# Nanobody variants against a bacterial MarR family transcriptional regulator

Target: MSVRVRRVHEAPEPDDGVRVLVDRLWPRGLAKEAAQVDEWPKALTPSTELRRWYHADGGSYEEFRERYEAELAAPEAAELLDHVRELAAKGPVTLLTASKDTGHSHAAVLARLLAG

Starting nanobody: EVQLVESGGRLVRTGGSLRLSCAASGYTTSAAIFGWFRQAPGKEREVVAAIRLGLGTTWYADSVKGRFTISRDNAKNTVYLQMNSLKPEDTAVYYCARLILLFEFGSPEFEASYWGQGTQVTVSS

Folding the sequences together gives this model.
């Protein structure tokens, strides 16, 4: 099982496996033809409310993580998370985000939850 | 830099069979999803079938289940749509597309990232 995080603007690599965009909005300046995104599960992304709260200096990364994990327990998100776990059991999965600080991003939260 | 070339569309009789091909050139990954959409006159494009190249996982629209089969030849980067028991309602331009799988609760949905030029299928009575 292999899950990693990459910035979506980096060039696709053969060992990326399934390329999963985990941003709610399509990245600025990136044509869909060039991105080679395979899956775009918007329900795995943080809510607009949570994103706005965190970007408005609403709390620590730890508090964001806790709220985001609570959102991921909702039925649609939980089903999609299980789907990504199944993909990762069969081969590499790369989570893609436009976030510049991938280590303190929602993608890092997802990667931790998917690690097995 | 990736190009999709469809072929195989033609006139066939009701009840007949036809196989469409879609050759992908340029860079593709084994995780890539390709599929067929169709657009009948006066209607929007609708997904018909999709396949993930490496794993071979398939999806079908309800209107074609049991009649159409999607397959791939990974060595040739080619996707096929075998269409059996054709009906006049299957008359459309068929487009090959690279797909992004969108998940919604309870059912999958797709969005095309890019398209081929299309091939006409006409089913006569």
């Amino acid at each position: 099982m292999s899950v990693r995080v990459r910035r979506v603007h980096e060039a696709p690599e053969p060992d990326d496996g399934v390329r999963v965009l985990v941003d709610r909005l399509w990245p600025r300046g990136l044509a869909k033809e060039a991105a080679q995104v395979d899956e775009w599960p918007k329900a795995l992304t943080p809510s607009t409310e949570l994103r706005r709260w965190y970007h408005a200096d609403g709390g620590s990364y730890e508090e964001f993580r806790e709220r985001y994990e609570a959102e991921l327990a909702a039925p649609e998100a939980a089903e999609l998370l299980d789907h990504v776990r199944e993909l990762a059991a069969k081969g590499p999965v790369t989570l893609l985000t436009a976030s510049k600080d991938t280590g303190h991003s929602h993608a890092a939260v997802l990667a931790r939850l998917l690690a097995g | 830099e990736v190009q999709l070339v469809e072929s195989g569309g033609r006139l066939v009789r009701t009840g007949g069979s036809l196989r469409l091909s879609c050759a992908a050139s340029g860079y593709t990954t084994s995780a890539a999803i390709f599929g067929w959409f169709r657009q009948a006159p006066g209607k929007e494009r609708e997904v018909v079938a999709a396949i993930r190249l490496g794993l071979g996982t398939t999806w079908y629209a309800d209107s074609v289940k049991g009649r159409f089969t999607i397959s791939r030849d990974n060595a040739k980067n080619t996707v096929y749509l075998q269409m059996n028991s054709l009906k006049p309602e299957d008359t459309a331009v068929y487009y090959c597309a690279r797909l992004i799988l969108l998940f919604e609760f309870g059912s999958p949905e797709f969005e095309a990232s890019y398209w081929g030029q299309g091939t006409q299928v006409t089913v006569s009575s």

The site centred on target residues Gln36 to Lys42, which ran from a loop through a short strand, with helices nearby. The nanobody's CDR3 lay along this stretch, where Leu101 formed backbone hydrogen bonds with target Asp38 and Trp40. Binder Arg52, Arg98 and Glu111 made salt bridges with target Glu39, Asp38 and Lys32, respectively.

All structures and binding outcomes here were computed predictions, and none was measured experimentally. Numbering is sequential along each chain and follows no antibody scheme. Each candidate was built from and compared with the best design so far, called the template.

## Y27F and E104D

With Y27F in CDR1 and E104D in CDR3, the candidate scored far above the starting design. Glu104 had lacked a steady partner, whereas the shorter Asp104 formed a salt bridge with target Lys42. Phe27 only grazed target Gln36, against which Tyr27 had packed, but binder Thr28 settled onto target Pro12, Glu13 and Pro14. Either edit could have supplied the gain, and both were carried forward.

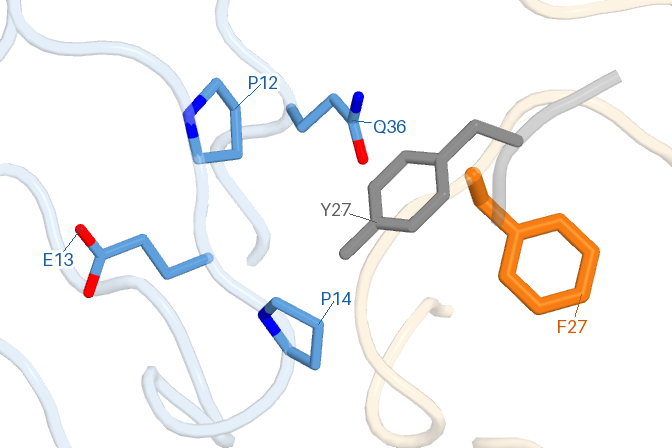
Y27F, with the old side chain in gray, the new one in orange, and target Pro12, Glu13, Pro14 and Gln36 in blue. Each close-up shows one of several predicted models, with close polar atoms joined by dashes; the discussion ignores those that don't recur across predictions.

## T29G

The predicted effect of T29G in CDR1 was negative. Thr29 had rested against target Pro14 and Gly17 and hydrogen-bonded to the Gly17 backbone. Glycine kept none of this, and binder Thr28 lost its packing on target Pro12 to Pro14, suggesting that Thr29 helped seat the loop. The template was unchanged.

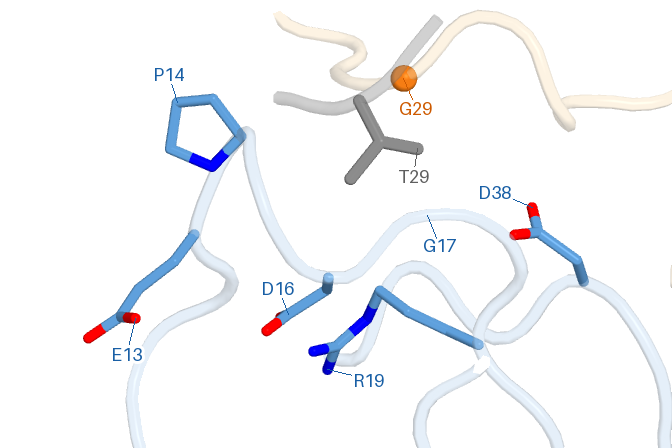
T29G beside target Pro14, Gly17 and their neighbours.

## Y114N

Y114N, at the end of CDR3, was predicted to bind better. Tyrosine had leaned on target Glu33, while asparagine hydrogen-bonded to that residue's backbone. Binder Val2 also gained contact with target Gln36. A small amide probably suited this polar spot better than an aromatic ring, and the edit joined the template.

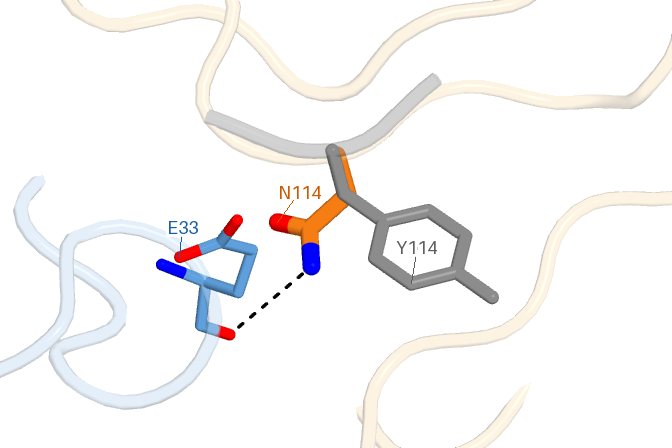
Y114N next to target Glu33.

## F27Y and P108I

Restoring the CDR1 tyrosine with F27Y, alongside P108I in CDR3, gave a candidate that outperformed the template in silico. Position 27 still only brushed target Gln36, and position 108 had no steady contact before or after. Elsewhere, binder Phe103 gained backbone hydrogen bonds with target Trp40 and Lys42, and binder Leu102 packed against that lysine. Removing a rigid proline may have let CDR3 align more closely with the strand, though the edits were not separated. Both were kept.

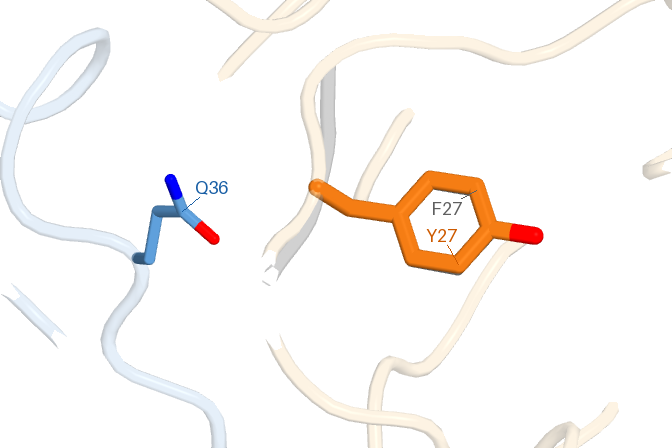
F27Y near target Gln36.

## F105P and N114Y

The CDR3 pair F105P and N114Y scored far below the template. Phe105 had lain against target Arg24, Lys42 and Ala43, but proline touched target Glu76 instead. Tyr114 gave up the hydrogen bond to the backbone of target Glu33. Since asparagine had already beaten tyrosine there, the reversal probably contributed, perhaps alongside the loss of the Phe105 ring. Neither edit was retained.

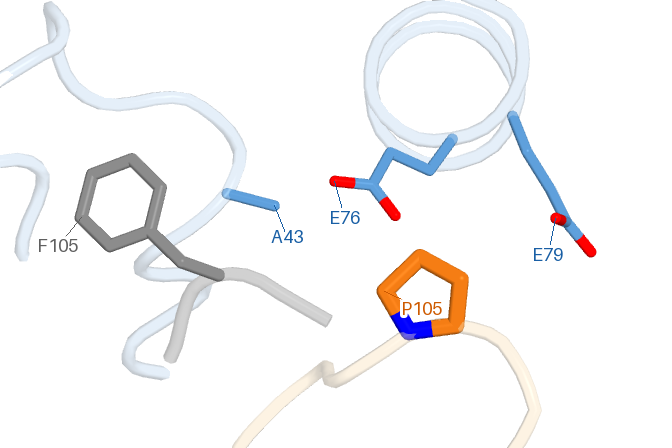
F105P with target Ala43, Glu76 and Glu79, the old binder overlaid on the new pose.

## S113R

S113R in CDR3 had a strongly negative predicted effect. The small serine had sat against target Lys32. Arginine put a positive charge beside that lysine, and binder Glu111 lost its packing there. Repulsion and crowding were the likely causes, so Ser113 stayed.

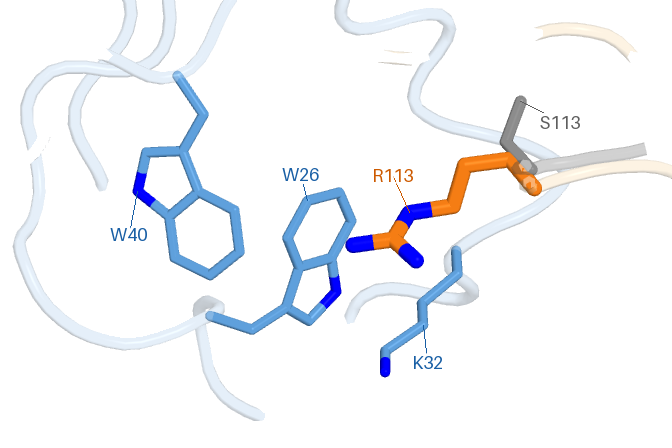
S113R among target Trp26, Lys32 and Trp40.

## R52K and R98N

Combining R52K in CDR2 with R98N in CDR3 gave a candidate predicted to bind far worse. Lys52 preserved the salt bridge with target Glu39. Asn98, however, held no steady contact, whereas Arg98 had paired with target Asp38 and hydrogen-bonded to both the side chain and backbone of target Gln36. This pointed to the lost reach and charge at position 98, without clearing R52K. Both arginines remained in the template.

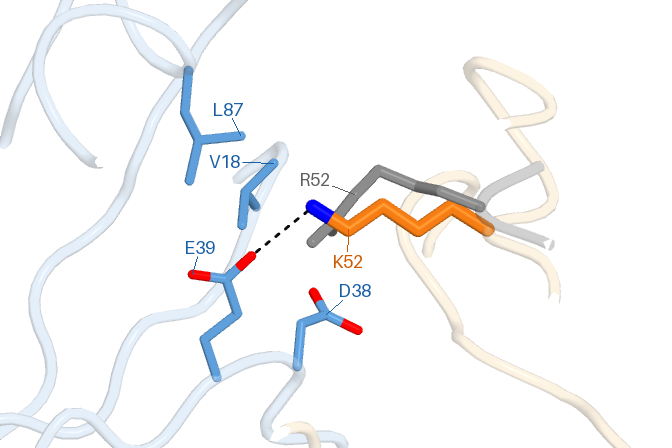
R52K with target Val18, Asp38, Glu39 and Leu87.

## A32L and D104S

The candidate carrying A32L in CDR1 and D104S in CDR3 underperformed in silico and was set aside. Binder Leu32, like alanine, hardly reached target Asp38, and Ser104 lost what had become a faint contact with target Lys42. Binder Gly26 and Thr29 also lost their hydrogen bonds to target Gln36 and Gly17, respectively. The bulkier leucine may have displaced CDR1, although the missing charge at position 104 could also have mattered.

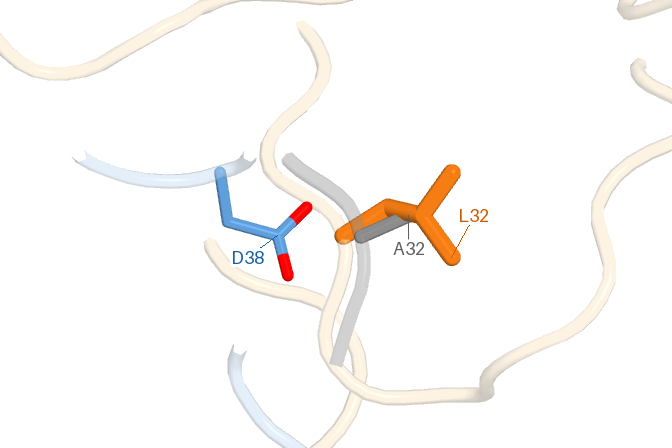
A32L beside target Asp38.

## T29Q and F103V

Together, T29Q in CDR1 and F103V in CDR3 scored far below the template. Phe103 had packed among target Pro41, Leu80 and His83. Valine reached only Leu80, and the backbone hydrogen bonds from this position to target Trp40 and Lys42 disappeared. Gln29 left target Pro14 and Gly17 for Arg19. Each edit appeared to loosen a different anchor, and neither was kept.

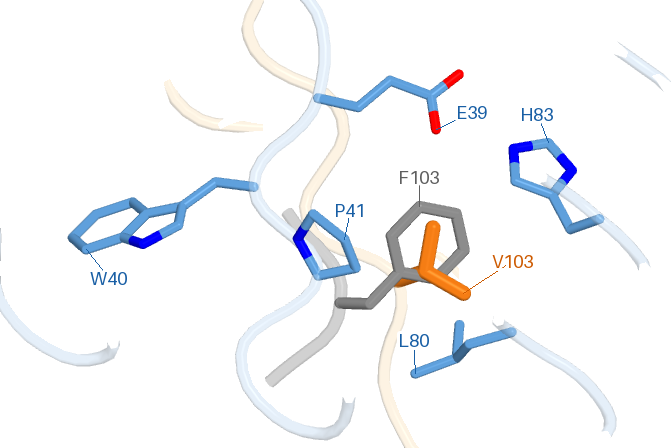
F103V with target Glu39, Trp40, Pro41, Leu80 and His83.

## E111D

Shortening a CDR3 acid through E111D had a negative predicted effect. Asp111 kept the salt bridge with target Lys32 but no longer packed against it. Farther along the loop, binder Phe103 lost its backbone bonds to target Trp40 and Lys42. Reaching the lysine with a shorter side chain may have pulled CDR3 out of line. The template retained Glu111.

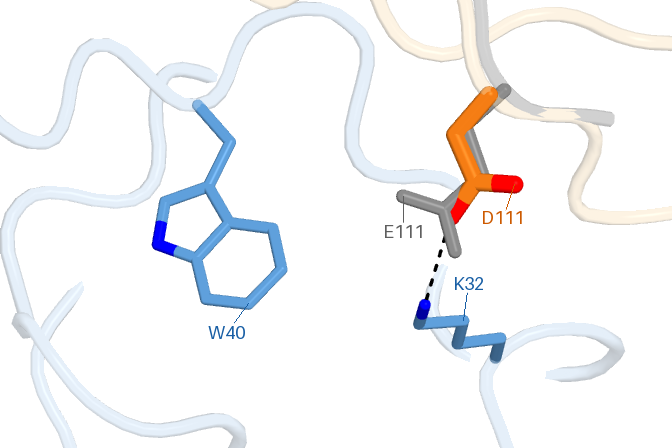
E111D near target Lys32 and Trp40.

## D104Y and G106N

With D104Y and G106N in CDR3, the nanobody was predicted to bind worse. Neither new residue found a steady partner, so the light touch of Asp104 on target Lys42 and the backbone hydrogen bond from Gly106 to target Glu76 were gone. Binder Phe103 again lost its backbone pairing. The turn may have relied on glycine's flexibility, aspartate's charge or both. The edits were dropped.

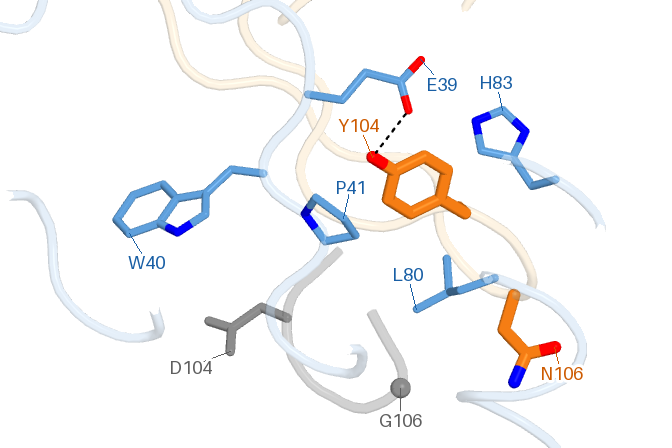
D104Y and G106N with target Glu39, Trp40, Pro41, Leu80 and His83, the old binder overlaid on the new pose.

## L55I and F105L

L55I in CDR2 with F105L in CDR3 scored below the template and went no further. Ile55 contacted target Lys90 as leucine had. Leu105 made a backbone hydrogen bond to target Glu76 but left target Arg24, Lys42 and Ala43. A broad ring plausibly covered those long side chains better, though a cost from L55I could not be excluded.

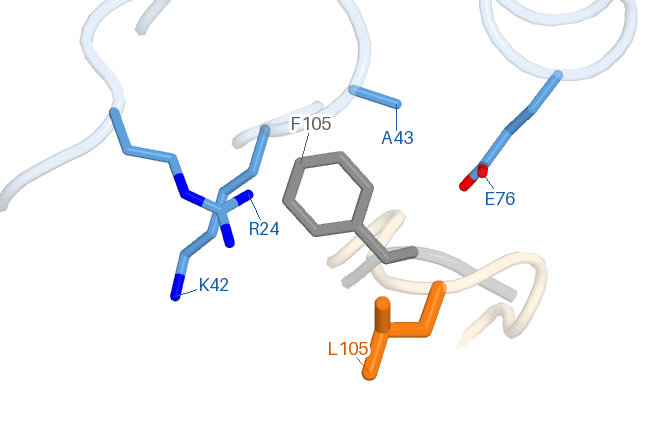
F105L among target Arg24, Lys42, Ala43 and Glu76.

## L99I and F105P

The predicted effect of L99I and F105P, both in CDR3, was negative. Position 99 stayed at the fringe of target Val37 and Asp38. Pro105 again traded the phenylalanine's contacts for target Glu76, and binder Phe103 lost its backbone bond to target Lys42. This fitted a preference for a ring at position 105, although every replacement there had come with another edit. The template stood.

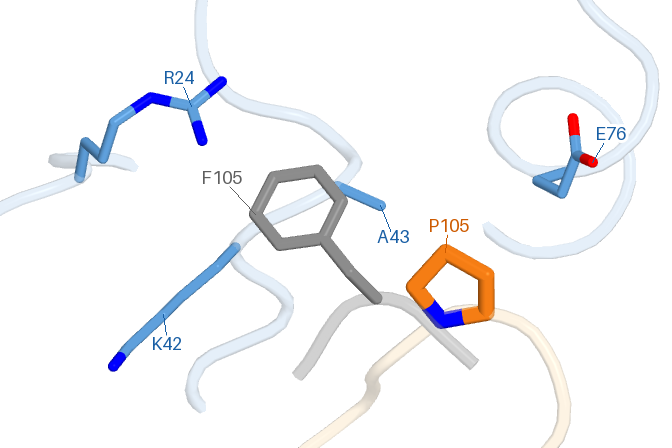
F105P with target Arg24, Lys42, Ala43 and Glu76.

## I100R and L102Y

The CDR3 edits I100R and L102Y underperformed by a wide margin in silico. Ile100 had nestled against target Trp26, Val37 and Glu39. Arginine kept some of that packing but brought a positive charge near target Lys32, against which binder Glu111 and Ser113 no longer packed. Tyr102 preserved leucine's contacts and added a hydrogen bond to target Lys42. The resemblance to S113R made Arg100 the likelier cause, and neither edit was adopted.

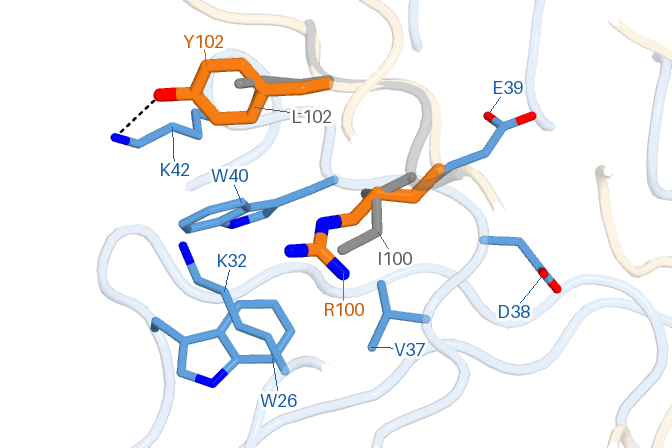
I100R and L102Y with target Trp26, Lys32, Val37 to Trp40, and Lys42.

## T29F

On its own, T29F in CDR1 was predicted to bind far worse. The ring spread over target Pro12, Glu13, Pro14, Arg19 and Gln36, but could not replace threonine's hydrogen bond to the backbone of target Gly17. Binder Val2 and Gly26 also lost their hold on target Gln36. Together with the glycine and glutamine variants, this suggested that a compact hydroxyl-bearing residue mattered more than wider contact. Thr29 stayed.

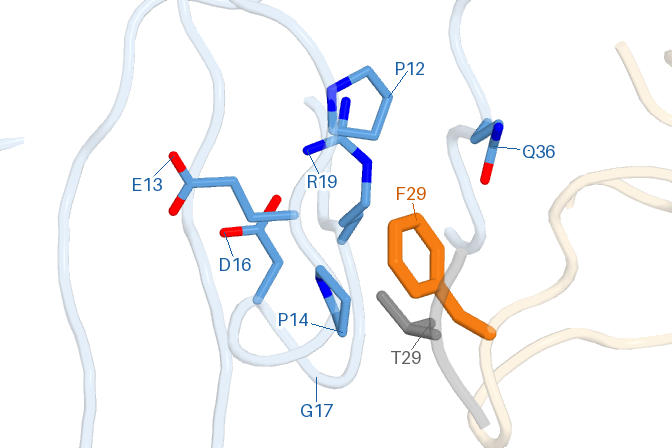
T29F beside target Pro12, Glu13, Pro14, Gly17, Arg19 and Gln36.

## Y27E

The CDR1 edit Y27E scored far below the template and was discarded. Glutamate gained a hydrogen bond to target Gln36, which tyrosine had only skimmed. However, binder Val2 and Gly26 lost their contacts with that glutamine, and binder Thr28 came off target Pro12. Since both tyrosine and phenylalanine had appeared in improved candidates, the ring probably supported the shape of CDR1.

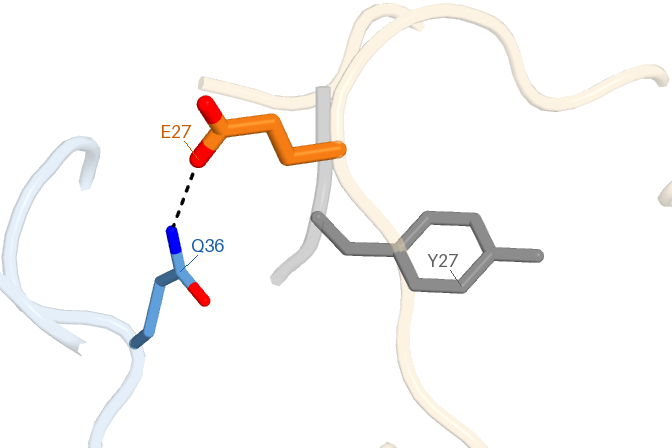
Y27E next to target Gln36.

## T28I

For T28I in CDR1, the predicted effect was large and negative. Thr28 had packed along target Pro12, Glu13 and Pro14 and hydrogen-bonded to target Gln36 through both backbone and side chain. Isoleucine, also branched but larger and without a hydroxyl, made no lasting contact, and binder Gly26 and Thr29 lost contacts too. The hydroxyl likely helped fasten the whole segment, and the template kept it.

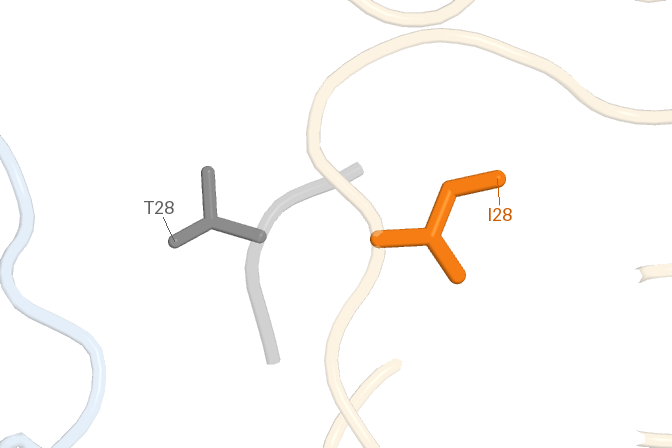
T28I with the old binder overlaid on the new pose and no target residue close enough to draw.

## A31R and L99M

A31R in CDR1 and L99M in CDR3 scored about level with the template. Arg31 lay against target Gly17 and Val18 as alanine had, and Met99 remained marginal to target Val37 and Asp38. Contacts gained and lost around CDR1 and the binder's N-terminus may have balanced out. Both positions seemed to tolerate these longer side chains, but the template was not replaced.

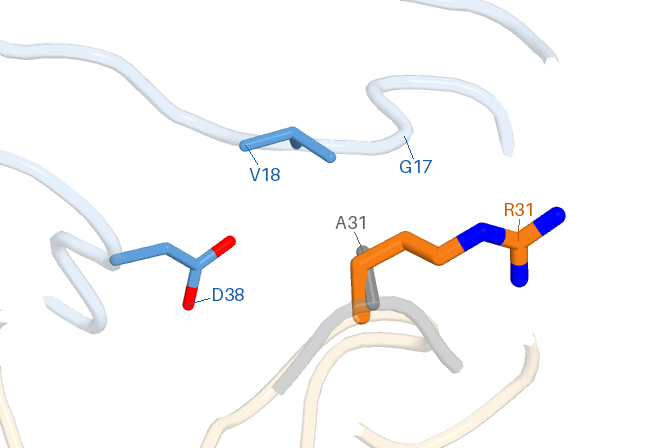
A31R near target Gly17, Val18 and Asp38.

## E104D, P108I and Y114N together

The best design overall came from the F27Y and P108I candidate and differed from the start by E104D, P108I and Y114N. It was predicted to bind far better than the starting nanobody, and its interface was modelled with confidence.

Final nanobody: EVQLVESGGRLVRTGGSLRLSCAASGYTTSAAIFGWFRQAPGKEREVVAAIRLGLGTTWYADSVKGRFTISRDNAKNTVYLQMNSLKPEDTAVYYCARLILLFDFGSIEFEASNWGQGTQVTVSS

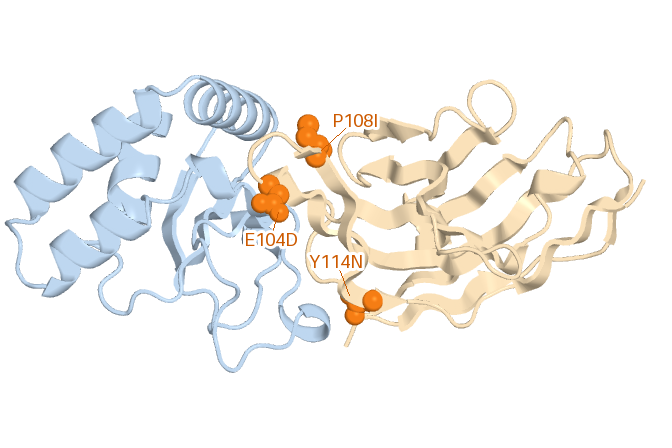
The final complex, with the target in pale blue, the binder in pale orange and side chains that differ from the start as orange spheres.

In CDR3, the predictions favored backbone pairing of Leu101 and Phe103 with target Asp38, Trp40 and Lys42, supported by hydrophobic Ile100 and aromatic rings at 103 and 105. Arg98 supplied a long positive side chain for target Gln36 and Asp38, while Asp104, Gly106 and isoleucine in place of Pro108 accompanied the best pairing. These side-chain preferences were inferred from paired edits.

Single edits gave firmer guidance. In CDR1, the predictions favored an aromatic residue at 27 and threonines at 28 and 29, hydrogen-bonding to target Gln36 and Gly17. Facing target Lys32 and Glu33, they favored glutamate's full reach at binder position 111, a small serine at 113 and asparagine at 114. They disfavored positive charge near target Lys32, and new contacts that came at the expense of the hydrogen bonds seating CDR1 and CDR3.